Designing a minibinder against a bacterial tetratricopeptide repeat protein

The target, a bacterial tetratricopeptide repeat protein or one domain of it: MSLRKDFIERAIEQFVAAISSVLKARKEKRYGDARTLIRETALTVLGMEYGTLILADAESTSRLLGTASRVRMLAKLVREDGELMREQGDPLTADSRFLLSLELYLEAICMGLNPDTDDATAIAELRATTDTAALSERHQRMLSQA

The starting binder, a two-helix design of 67 residues: SAERRRRLRRAFNRLAQPIRERFVALVESIQHGDDDDEDAEELAEEAAELIERLQELQRIYVELLRA

A model of the two together, with the target as the first chain:
Amino acid sequence: MSLRKDFIERAIEQFVAAISSVLKARKEKRYGDARTLIRETALTVLGMEYGTLILADAESTSRLLGTASRVRMLAKLVREDGELMREQGDPLTADSRFLLSLELYLEAICMGLNPDTDDATAIAELRATTDTAALSERHQRMLSQA
Amino acid sequence: SAERRRRLRRAFNRLAQPIRERFVALVESIQHGDDDDEDAEELAEEAAELIERLQELQRIYVELLRA
Repeated sequence: MSLRKDFIERAIEQFVAAISSVLKARKEKRYGDARTLIRETALTVLGMEYGTLILADAESTSRLLGTASRVRMLAKLVREDGELMREQGDPLTADSRFLLSLELYLEAICMGLNPDTDDATAIAELRATTDTAALSERHQRMLSQA
Repeated sequence: SAERRRRLRRAFNRLAQPIRERFVALVESIQHGDDDDEDAEELAEEAAELIERLQELQRIYVELLRA
């Protein structure tokens, strides 16, 4: 197995474990731990500080991340962040995160992602629960074509 | 209201966009052109300043959403 394939497989495994840990921390109401895990995961797996990644718009962030798989990983992290904010009683921040997550999923699909069942479920929930009129024109067009 | 939130989001994005564009350009320059450590350090300092400006702009935006 090439060194590049070993690195990619380890990054995917690390991400899957991190998401499971974030979900566990959230269910146990350990929101600080969940936020720390999200930030650590972004830095370790995506190579950039999480706060920086979410300050850029989805199109710009997708360019920085470079691959559809990494954009999907960020979309999942941002969606979990939104769940944390919602459970902590900050629905305005949560809505902002959910919109960004939807935009990132759309960018990943534009980059060639073949969404799995979990991706399709997440996108359907985000479409149903966010104000999609608040999306940029680019992302509104992507939704109408899907 | 949803329309007020949409207007605020559009205004925030309009103000943030040139800052985001410069930030992305700086990050791309640092990643691809690092023959001169002094230039890379200056670019990194500017990138950090742009992040601070975006954070301040986002803080104001959140305050307006909550009002």

The target site combines hydrophobic residues, including L55, A56, L64, L92 and L99, with charged ones, including D57, R63, D90, R97, E103 and D131. Every structure and effect described here is computed, not measured. Each variant is compared with the baseline, the best design so far, and mutations always refer to the binder.

What happens with R20->E and Q58->R? On the first helix, R20 hydrogen-bonds to the backbone of target L55 and lies against A56 and D57; on the second, Q58 rests on L55. The variant scores far below the baseline and is dropped. The model cannot place it reliably. Glutamate cannot donate that hydrogen bond and may repel target D57, though either mutation could be responsible.

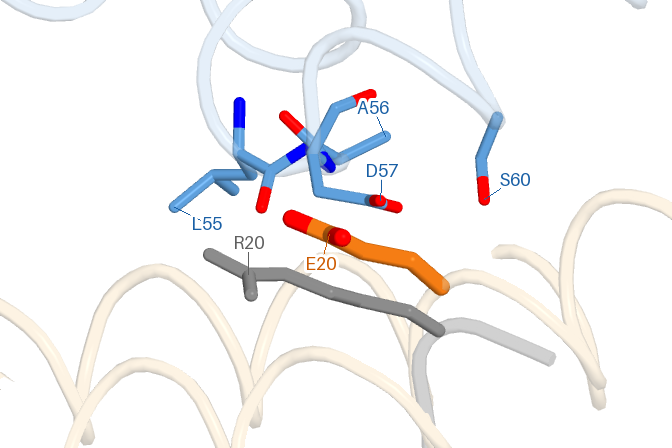
R20->E overlaid on the earlier pose near target L55, A56 and D57, with the old side chain gray, the new one orange and target residues blue. In every panel, a dashed line is a polar contact in that particular model; the text goes by what most predictions agree on, which may be fewer bonds.

How do R6->N and Q58->M fare? Early in the first helix, R6 forms a salt bridge with target D131 and touches A133 and A134, while Q58 contacts target L55. The pair is predicted to impair binding severely, and no dependable pose emerges. Asparagine lacks arginine's charge and reach, a plausible cause that this variant cannot separate from the methionine.

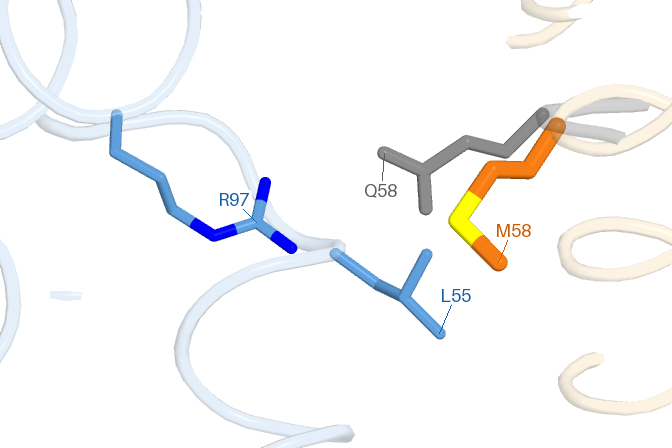
Q58->M overlaid on the earlier pose, with target L55 and R97.

What about F23->M with L43->A? F23, on the first helix, sits against target T52, while L43, on the second, has no consistent target contact. Predicted affinity is higher, and both mutations enter the baseline. M23 now meets target A56, and Q58 eases away from L55. Flexible methionine may fit this surface better than a rigid ring, but the alanine could contribute too.

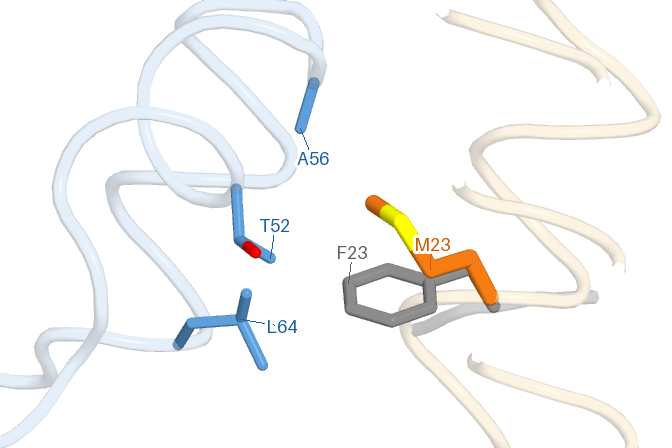
F23->M with target T52, A56 and L64.

What follows from R6->Y and R66->K? Both arginines form salt bridges, R6 with target D131 and R66, at the binder's C-terminal end, with D90. The result is a large predicted loss, so the baseline stays. The binding position becomes uncertain. Tyrosine removes one positive charge and lysine shortens the reach of the other, which may weaken both pairings.

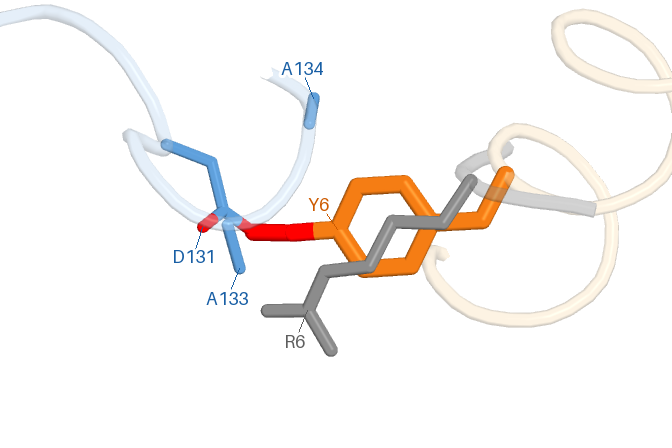
R6->Y with target D131, A133 and A134.

What do R9->Y and V27->R do? In the baseline's first helix, R9 lies on target L99 and A134, pairs with E103 and hydrogen-bonds to the A134 backbone; V27 touches target L64. This is a much poorer predicted binder, with no trustworthy pose. Losing the salt bridge could explain it, as could pushing a long, charged side chain against a leucine.

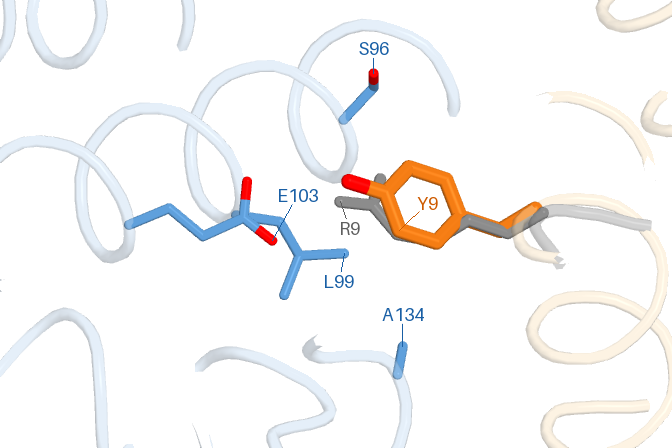
R9->Y overlaid on the earlier pose, with target L99, E103 and A134.

Where do Q31->V and Q55->Y lead? Q31, late in the first helix, grazes target M48 and L64, and Q55, on the second, leans on target L55. The variant scores below the baseline and is set aside. V31 makes no lasting contact, while Y55 still meets the leucine. The ring gains no new partner, and valine may be too short to reach the target.

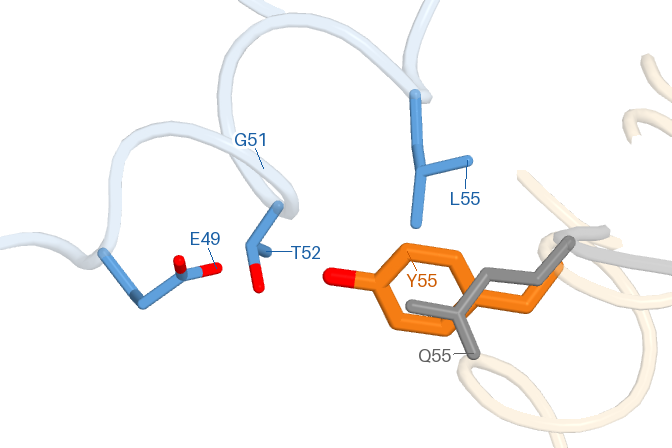
Q55->Y with target G51, T52 and L55.

What does R6->N do alone? Here only the arginine that contacts target D131, A133 and A134 changes. Predicted affinity is far lower, and the pose is again unreliable. This mutation is enough to cause a large loss, probably by removing the salt bridge and the packing of the long side chain. It could also account for the earlier result with Q58->M.

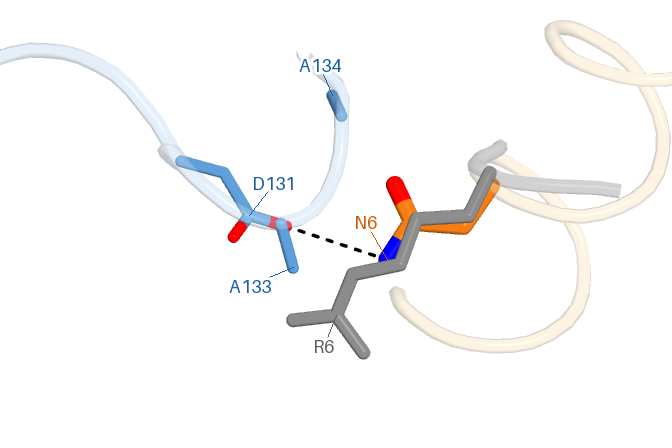
R6->N with target D131, A133 and A134.

How does the design respond to A2->K and I51->V? A2, at the N-terminus, only brushes target D131, and I51, on the second helix, contacts T52. Together they give a predicted gain and are carried forward. K2 still only brushes D131, and V51 lightly touches target T52 and L55. Lysine may add some charge attraction, but the contacts do not clearly explain the gain.

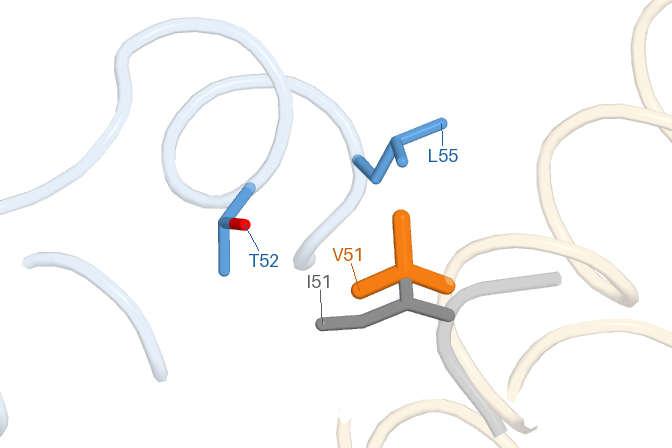
I51->V with target T52 and L55.

What comes of R20->F with E28->D? R20 holds the target's L55 backbone beside A56 and D57, and E28, on the first helix, now rests on target L64. The variant scores far below the baseline and is not kept. F20 lies against target A56, S60, T61 and L64 without the hydrogen bond, and the shorter D28 loses contact. Elsewhere, binder E21 pairs with target R63, N13 meets D57 and Q58 returns to L55, while binder Q17, M23 and V27 lose their contacts with D57, T52 and L64, respectively. The interface seems to shift, with the new contacts failing to compensate.

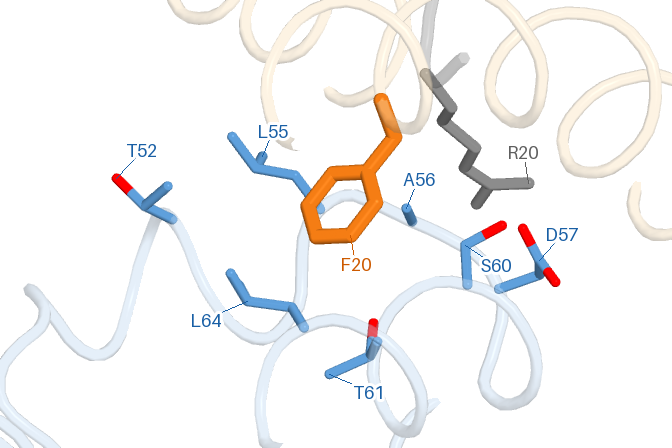
R20->F with target L55, A56, D57, S60, T61 and L64.

Does D35->A make a difference? D35 sits in the loop between the binder's helices, with no regular target contact. Predicted binding is essentially unchanged, and the baseline keeps its aspartate. Alanine makes no steady contact either, as suits a position away from the interface.

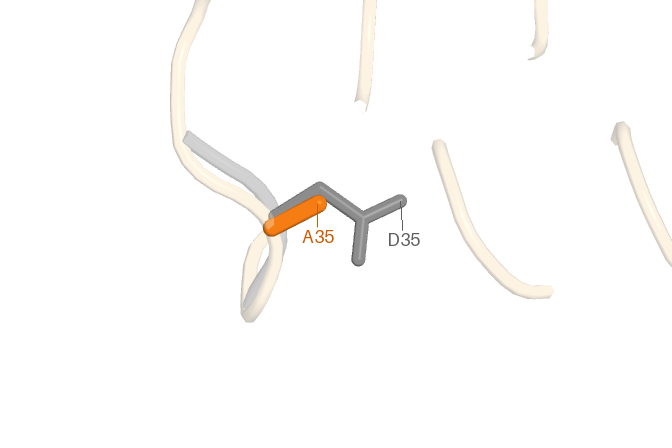
D35->A, with no target residue close enough to draw.

What is the effect of R20->K and L65->F? R20 contacts target L55, A56 and D57, while L65, late in the second helix, skims L92. The pair is predicted to impair binding greatly and leaves the pose unresolved. Lysine keeps the charge but may not reproduce arginine's hydrogen-bond geometry; alternatively, phenylalanine may be too bulky.

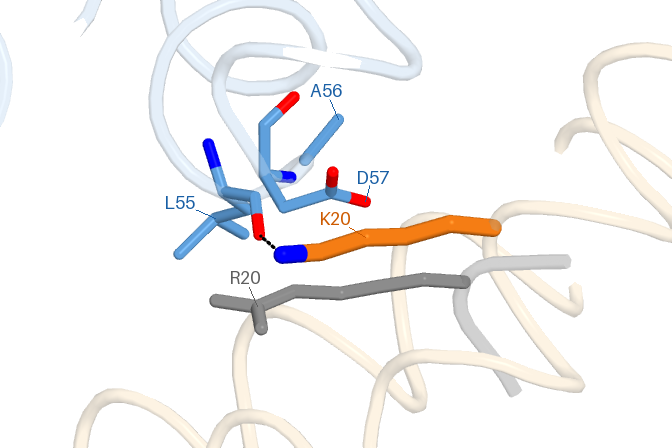
R20->K with target L55, A56 and D57.

How about M23->T and V24->Y? In the baseline, M23 covers target T52 and A56, and its neighbour V24 sits against S60 and L64. Predicted affinity is much lower, with no convincing placement on the target. Threonine may leave a gap where methionine reached, and tyrosine may crowd a spot that suits valine.

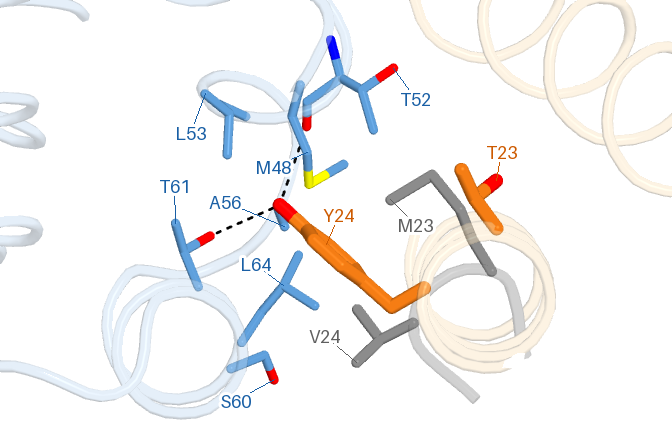
M23->T and V24->Y with target T52, A56, S60 and L64.

What happens when the only mutation is L54->W? L54, on the second helix, lies against target L55. The outcome is a large predicted loss, and leucine stays. The model finds no reliable pose. Both side chains are hydrophobic, so the likely problem is tryptophan's size and shape.

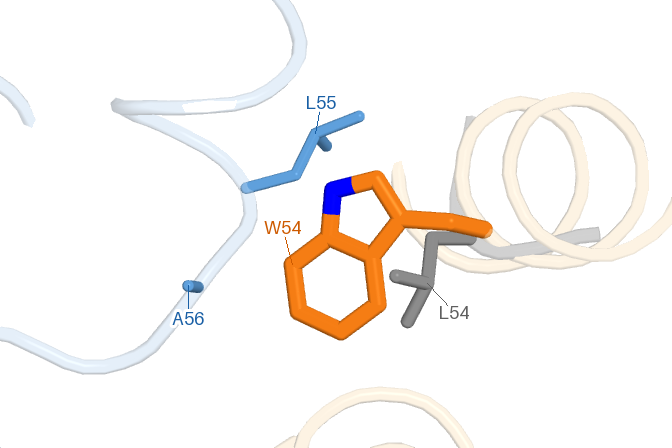
L54->W overlaid on the earlier pose, with target L55 and A56.

How do V24->T and L65->F compare with the baseline? V24 contacts target S60 and L64, and L65 only just reaches L92. They make a far poorer predicted binder whose position is uncertain. Threonine matches valine's shape but brings a hydroxyl to a partly hydrophobic contact. However, L65->F also appeared in an earlier large loss and could explain both.

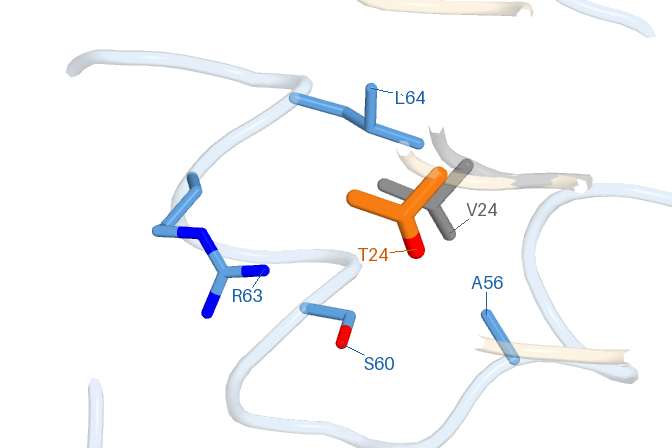
V24->T overlaid on the earlier pose, with target A56, S60 and L64.

What do R5->E and R6->K bring? R5 makes glancing contact with target L92, and R6 pairs with D131 beside A133 and A134. The variant scores far below the baseline, without a credible pose. Lysine may not replace arginine's broad hydrogen-bonding group, or the added negative charge may be unwelcome near the target's acidic residues.

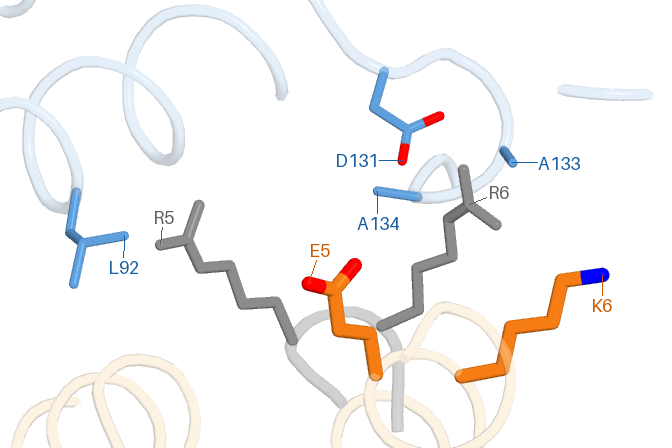
R5->E and R6->K with target L92, D131, A133 and A134.

What does Q58->E do? By now Q58 only lightly touches target L55 and R97. This mutation is predicted to improve binding greatly and joins the baseline. E58 forms a salt bridge with R97; binder L65 also settles against target L92, while binder Q17 loses its hydrogen bond to D57. Glutamate is about the size of glutamine, so the new charge pairing is the likely cause. The arginine and methionine tried here earlier could not offer it.

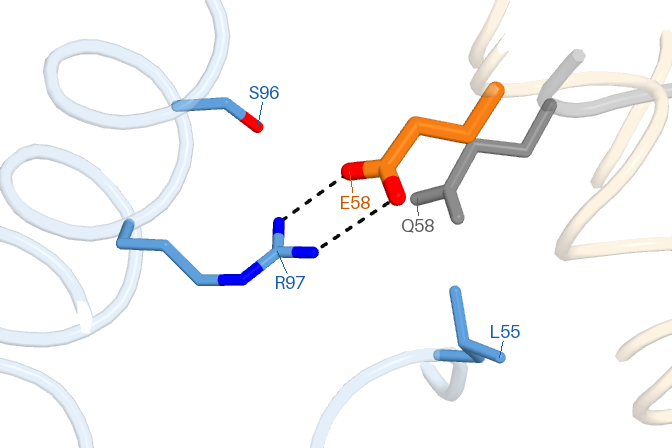
Q58->E with target L55, S96 and R97.

What results from Q55->E and V62->I? On the second helix, Q55 rests on target L55, and V62 grazes D90, L92 and T93. The variant is a better predicted binder and becomes the baseline. E55 keeps the leucine contact, and I62 sits more firmly on target L92. Its extra carbon may fill a small gap, although neither mutation is tested alone.

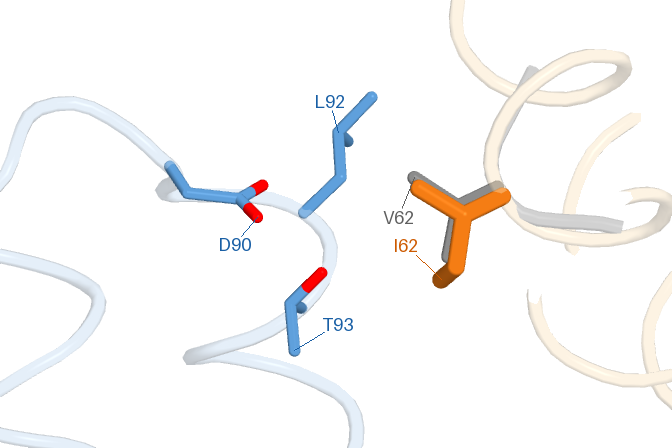
V62->I with target D90, L92 and T93.

The best design overall carries A2->K, F23->M, L43->A, I51->V, Q55->E, Q58->E and V62->I. It scores far above the start, and its interface is predicted with confidence.

Its sequence: SKERRRRLRRAFNRLAQPIRERMVALVESIQHGDDDDEDAEEAAEEAAELVERLEELERIYIELLRA

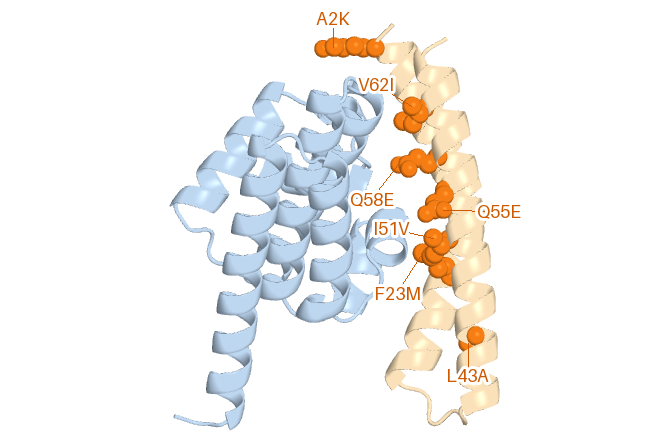
The final complex, with the target pale blue, the binder pale orange and side chains that differ from the start as orange spheres.

Against this target, the predictions favor well-placed charges around closely fitting hydrophobic contacts. The clearest cases are binder R6 facing target D131 and binder E58 facing R97. They also favor keeping R9 by target E103, R20 at the L55 backbone, E28 by R63 and R66 by D90, although these positions were changed only in pairs.

For packing, the predictions favor small to medium nonpolar side chains: binder M23 on target T52 and A56, V24 and V27 on L64, V51 on T52, L54 on L55 and I62 on L92. They disfavor tryptophan at binder position 54 and asparagine at 6. More tentatively, they argue against any replacement of the interface arginines, even by lysine, and against aromatic rings at binder positions 24, 55 and 65.